User: The target is a DUF1876 domain-containing protein: MTTLVGWHVELEFSEVGDRTSAVGLLRLGDGTELKGHGYAMRHPLDPEQLRVGEEIAGSRVLMDLASQLLQKAHIEIDEAAGHRSRPLTR

The starting design is a 75-residue minibinder: ARVTRRFEAPGFVVIVRGVGTRSPDGRRARIVIDFLVEFHDPPDADPDEMRAQFIQFLMAAIRSVVLELIELISQ

In silico complex, binder last:
């Protein structure tokens, strides 16, 4: 089976004070859009901290998006299965 | 900067294409990623576990490309 899925991710980073901020948008093939956020504190004395701050903030955006995707998937599976949900374990 | 990477896992293949740019003053950066996922017949596995593995794999692949682009645009 071959399926083309055109998922799209945009990340934007900005430096505000001593903080690197990142915002991410994930657009799925069905038109669903999810937003993620991530932040990192920069050490003021090292210009190379810009790259590290972006790597940390960007990773946090992706973790946020992954969490939202996992939550979305669990909801869809529970609705489809009807009886697979186990509220006592959640 | 531009990156294309291919990641393979049981049941699917992900091709990630990314573009990274940095503002002239260096204080803003933008990364745009498009990816193509090919689904194959999965192995016999729990559907919940399959979906979680897919999301984890996909995010790991995207992160790999994002980190590479950040490094490239930080010169």
């Amino acid at each position: 089976m071959t399926t083309l899925v055109g998922w799209h991710v945009e990340l934007e980073f900005s430096e505000v004070g001593d903080r690197t901020s990142a915002v991410g948008l994930l657009r799925l093939g069905d038109g669903t859009e999810l937003k993620g956020h991530g932040y990192a504190m920069r050490h003021p004395l090292d210009p190379e901290q810009l790259r590290v701050g972006e790597e940390i903030a960007g990773s946090r955006v992706l973790m946020d998006l992954a969490s939202q995707l996992l939550q979305k998937a669990h909801i869809e599976i529970d609705e489809a299965a009807g009886h697979r949900s186990r509220p006592l374990t959640r | 900067a531009r990156v294309t990477r291919r990641f393979e896992a049981p049941g699917f293949v992900v091709i990630v294409r990314g573009v990274g740019t940095r503002s002239p003053d260096g204080r803003r950066a933008r990364i745009v990623i498009d990816f193509l996922v090919e689904f194959h017949d999965p192995p016999d596995a729990d559907p919940d576990e399959m979906r979680a593995q897919f999301i984890q794999f996909l995010m790991a692949a995207i992160r790999s490309v994002v980190l590479e682009l950040i490094e490239l645009i930080s010169q």

Where do they meet?

Model: The binder's third strand pairs with a target strand that includes Trp7, Val9, Leu11 and Phe13. The binder's helix lies against this strand and the target's helical stretch from Arg51 to Ile77. All structures and outcomes here are model-based predictions, untested by experiment.

User: What does Arg22Tyr do in the binder's second strand?

Model: It underperforms the start in silico and is dropped. Arginine forms a salt bridge with target Glu54, whereas tyrosine rests against it and donates a hydrogen bond. Binder Arg30 also loses its bridge to target Glu12, so reduced charge pairing may be the cost.

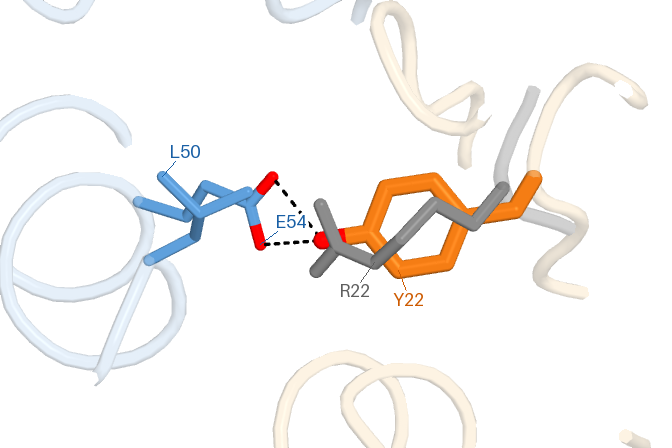
Arg22Tyr near target Leu50 and Glu54, with the old side chain gray, the new one orange and target residues blue. Here and below, any dashes link polar atoms that lie close in one sampled model; the description keeps to bonds found in a majority of the models.

User: And Phe39Leu with Pro47Leu?

Model: Predicted binding is about the same, so the start stays. Leu39 in the third strand keeps the contact with target Thr3 and adds a backbone hydrogen bond to it. Helix position 47 has no lasting target contact with either side chain.

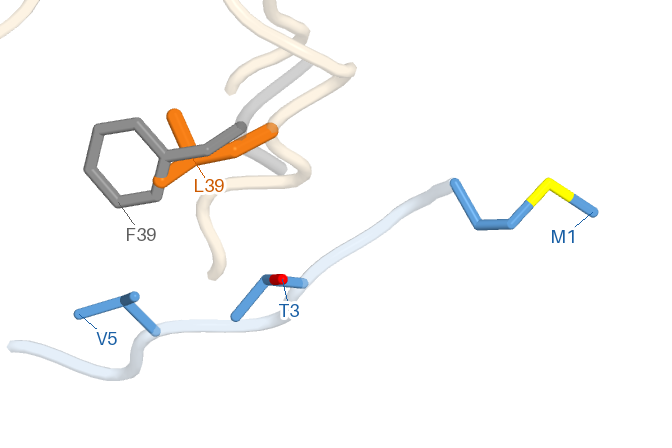
Phe39Leu beside target Met1, Thr3 and Val5.

User: What about Ala29Gly and Ile31Leu, both in the pairing strand?

Model: This step comes out level in silico and is not kept. Gly29 gives up packing against target Phe13, while Leu31 reaches target Leu11 as well as Phe13. Both keep their backbone bonds, and the packing changes may offset each other.

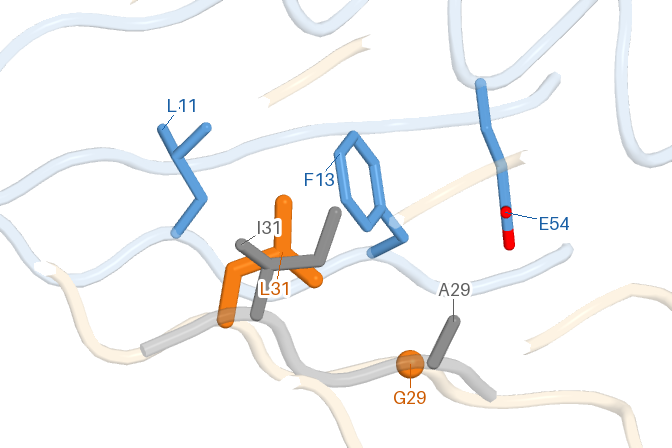
Ile31Leu and Ala29Gly with target Leu11, Phe13 and Glu54.

User: Further along that strand, how do Val37Gly and Phe39Arg fare?

Model: They outperform the start in silico, giving the best design so far. Val37 only grazes the target, but Gly37 forms a backbone hydrogen bond with target Val5. Position 39 trades packing against target Thr3 for a backbone bond, and binder His40 and Asp41 now bond to target Thr2 and Met1. Longer strand pairing probably explains the gain, though neither mutation can be credited alone.

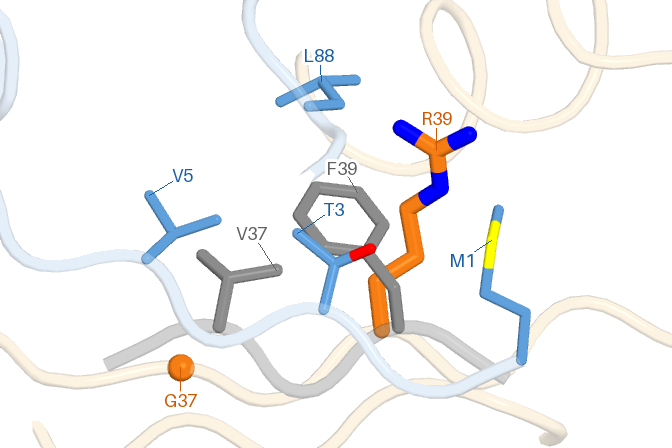
Phe39Arg and Val37Gly with target Met1, Thr3, Val5 and Leu88.

User: What if Ala52Ile is added in the binder's helix?

Model: The result is expected to be a stronger binder and is carried forward. Alanine hardly reaches target Leu70, while isoleucine nestles against Leu70 and Ile77. Binder Gln56 and Met59 gain contacts with the same helix. The larger hydrophobic side chain seems to fill space that alanine leaves open.

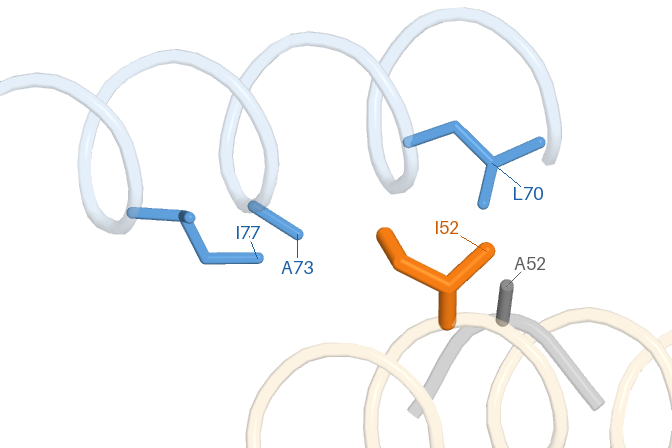
Ala52Ile facing target Leu70, Ala73 and Ile77.

User: How does Ile33Leu with Gly37Phe compare?

Model: It underperforms the best design so far in silico and is set aside. Leu33 meets target Val9 much as isoleucine does. Phe37 leans on target Val5 but loses the backbone bond to it, and binder Phe54 loses contact with that valine. The ring may hinder close strand pairing.

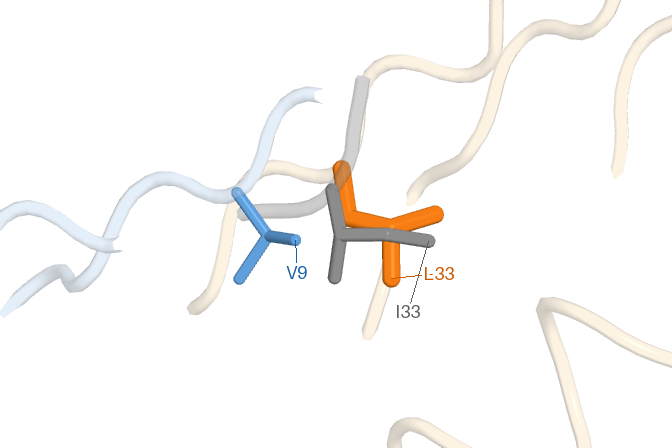
Ile33Leu next to target Val9.

User: And Ile31Leu with Arg51Pro?

Model: Expected binding barely moves, and neither is adopted. Leu31 again adds contact with target Leu11. In the binder's helix, Pro51 gives up a salt bridge to target Glu76, but touches target Ile77 and removes a positive charge near target Lys72. These effects may cancel.

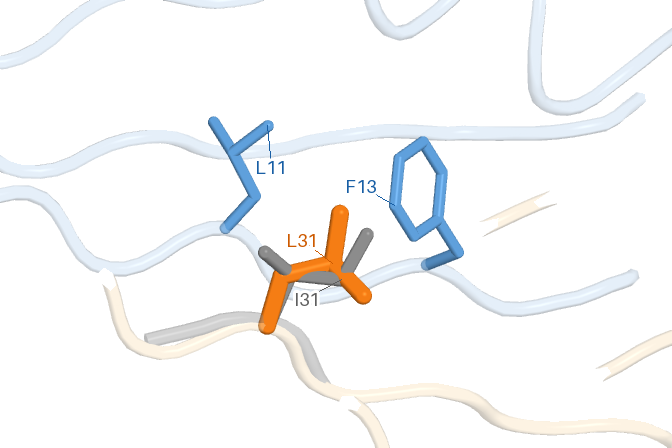
Ile31Leu with target Leu11 and Phe13.

User: What does Arg39His do alone?

Model: It is predicted to give a weaker binder, so Arg39 stays. Histidine keeps the backbone bond with target Thr3 and adds packing there. The contacts do not explain the decline.

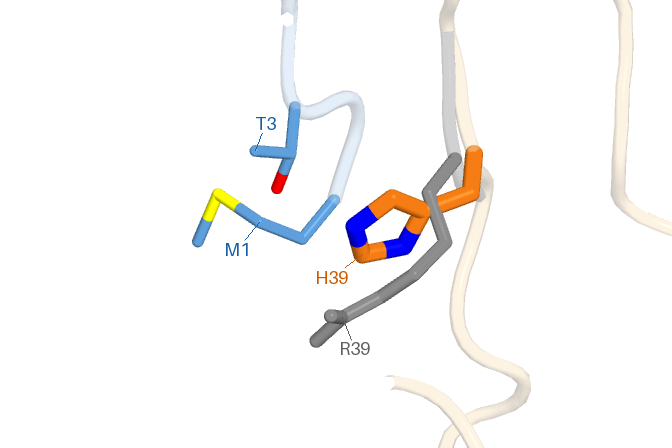
Arg39His beside target Met1 and Thr3.

User: How about Ala29Ile with Ile33Phe?

Model: In silico this pair underperforms, and it is discarded. Ile29 keeps its contacts with target Phe13 and also reaches Glu54, while Phe33 retains the bond and packing with target Val9. No contact is lost to account for the result, though an aromatic ring might fit poorly at 33.

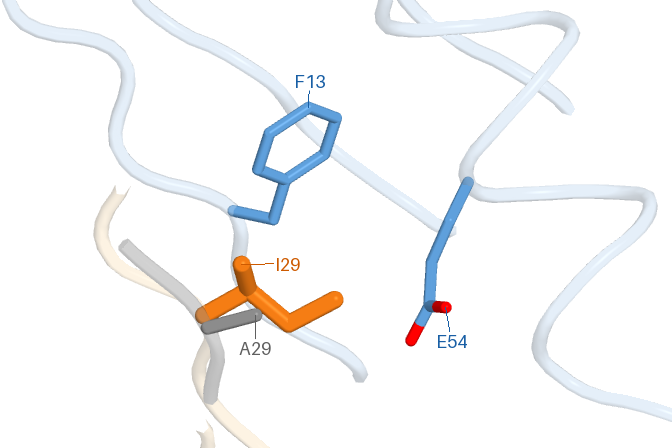
Ala29Ile near target Phe13 and Glu54.

User: What happens with Arg28Phe and Ala29His?

Model: A weaker binder is expected, so neither is kept. Phe28 cannot make arginine's salt bridge to target Glu12. His29 hydrogen-bonds to target Glu54, but binder Arg22 loses its bridge to that residue. As in the first step, lost charge pairing is a plausible cause.

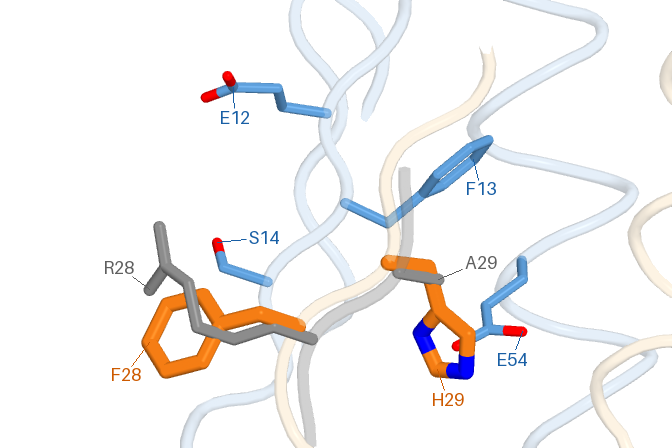
Ala29His and Arg28Phe with target Glu12, Phe13, Ser14 and Glu54.

User: And Gly11Asp with Ser64Ala?

Model: The prediction is essentially unchanged, and the best design so far stands. Binder position 11 is in a loop and 64 is in the helix. Neither holds a steady contact with the target before or after, which fits the outcome.

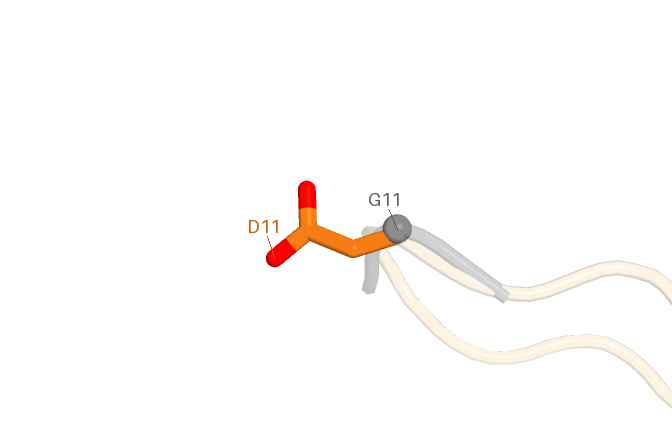
Gly11Asp, with no target residue near enough to show.

User: What comes of Arg22Asn with Gly37Met?

Model: It underperforms by a wide margin in silico and is rejected. The short, neutral Asn22 loses the salt bridge to target Glu54. Met37 keeps its backbone bond and lies against target Val5 and Trp7, but binder Asp41 no longer pairs with target Met1, and binder Phe54 leaves Val5. Lost charge pairing and crowding at 37 could both contribute.

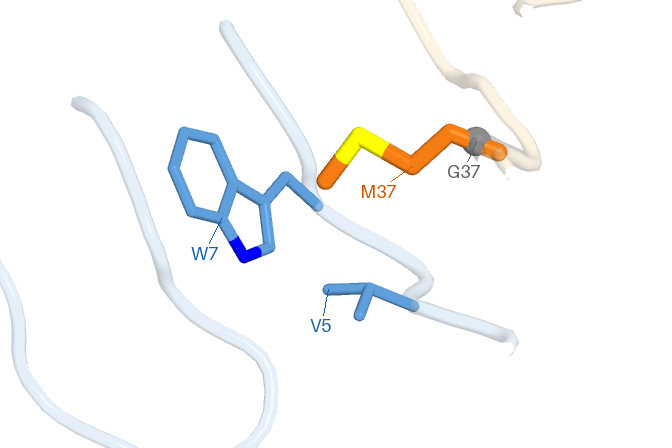
Gly37Met beside target Val5 and Trp7.

User: How does Ala29Ile do alongside Phe35Val?

Model: This combination outperforms in silico and becomes the best design so far. Ile29 again spans target Phe13 and Glu54. Val35 still touches target Trp7, and now binder Met59 and Ile62 reach that ring too, while binder Leu58 meets target Val5. The smaller residue at 35 may let the helix settle closer. Ile29 also appears in the losing pair with Phe33, so its partner seems to matter, and its own contribution is unresolved.

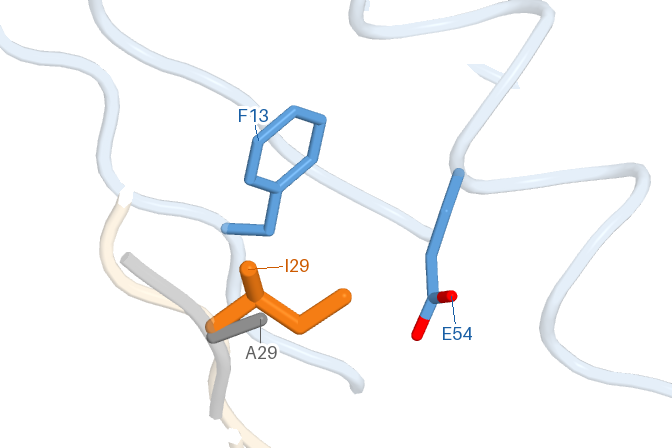
Ala29Ile with target Phe13 and Glu54.

User: From there, what about Ile33Trp with Glu71Lys?

Model: That is expected to be a much weaker binder and goes no further. Trp33 adds contact with target Leu11, but binder Val35, Leu58 and Arg63 lose contacts with target Trp7, Val5 and Ser59, as if its bulk pried the surfaces apart. In the helix, Lys71 replaces a salt bridge to target Arg51 with a glancing contact between like charges. Either mutation could be responsible.

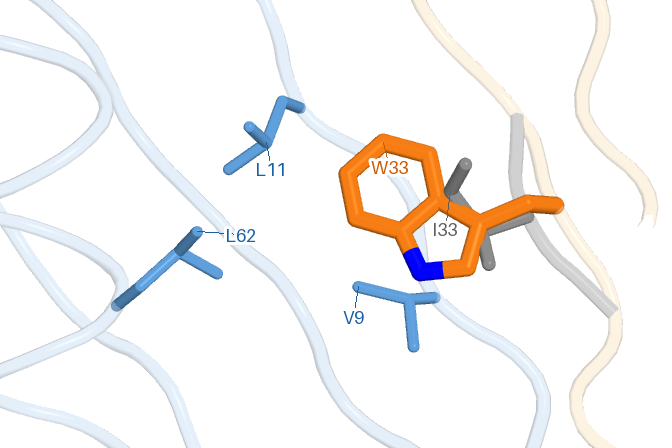
Ile33Trp among target Val9, Leu11 and Leu62.

User: What is the effect of Arg63Val in the helix?

Model: It roughly ties in silico, and Arg63 remains. Valine loses the hydrogen bond to target Ser59 but still sits against target Leu62, suggesting that this bond adds little.

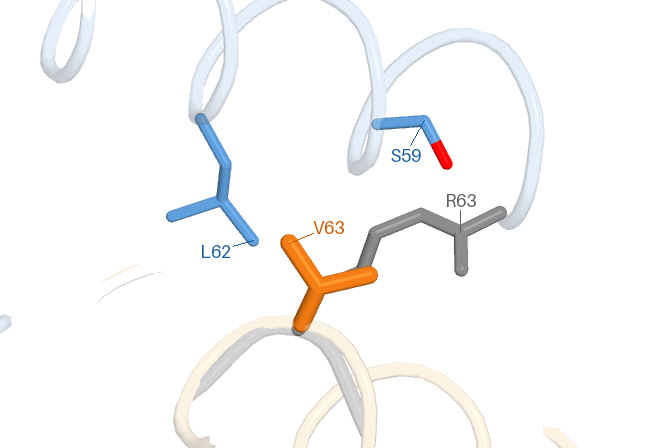
Arg63Val near target Ser59 and Leu62.

User: And Leu36Ile in the pairing strand?

Model: Predicted binding holds steady, and the mutation is not retained. Both side chains merely brush target Val5, so the change in branching probably has little to act on.

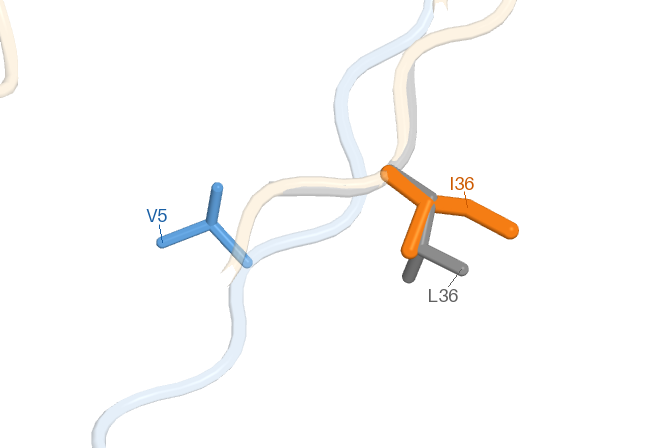
Leu36Ile next to target Val5.

User: How do Ile62Tyr and Ser74Gln fare in the helix?

Model: They underperform in silico and are left out. Tyr62 keeps target Trp7 but swaps target Leu62 for Val9, while binder Ile33 and Val35 lose their packing against Val9 and Trp7. Gln74 exchanges packing for a hydrogen bond with target Arg51. The tyrosine may disturb the hydrophobic core, though this step does not isolate it.

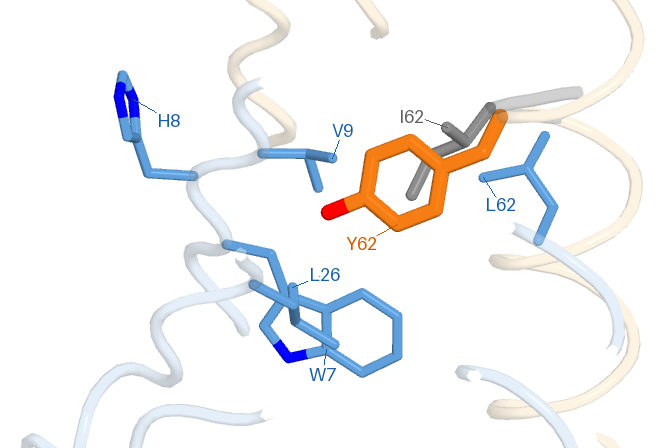
Ile62Tyr with target Trp7, His8, Val9, Leu26 and Leu62.

User: Which design ranks highest overall?

Model: The one carrying Ala29Ile, Phe35Val, Val37Gly, Phe39Arg and Ala52Ile, which far outperforms the start in silico and has a confidently predicted interface.

Its sequence is: ARVTRRFEAPGFVVIVRGVGTRSPDGRRIRIVIDVLGERHDPPDADPDEMRIQFIQFLMAAIRSVVLELIELISQ

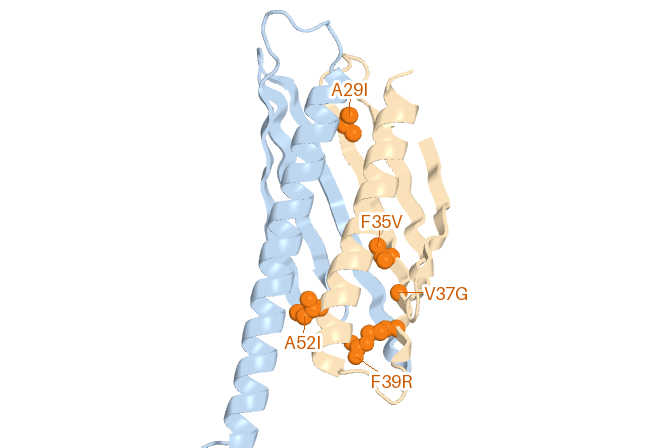
The final complex, with the target pale blue, the binder pale orange and side chains that differ from the start as orange spheres.

User: What does this target want from a binder?

Model: The predictions favor a long strand, binder positions 27 to 41, pairing with the target backbone from Glu15 to Met1. The best version has glycine at 37 and arginine at 39, with medium-sized aliphatic residues at 29, 31, 33 and 35 facing target Phe13, Val9 and Trp7.

They also favor a hydrophobic helix face, with binder Ile52 against target Leu70 and Ile77, and binder Leu58, Met59 and Ile62 around target Trp7. Complementary charges border this core: binder Arg22 with target Glu54, binder Arg30 with target Glu10 and Glu12, and binder Glu71 with target Arg51.

The predictions argue against losing Arg22 or placing histidine at 39. Aromatic residues at 33 or 62, bulk at 37 and a positive charge at 71 also look best avoided, although that evidence comes only from paired mutations.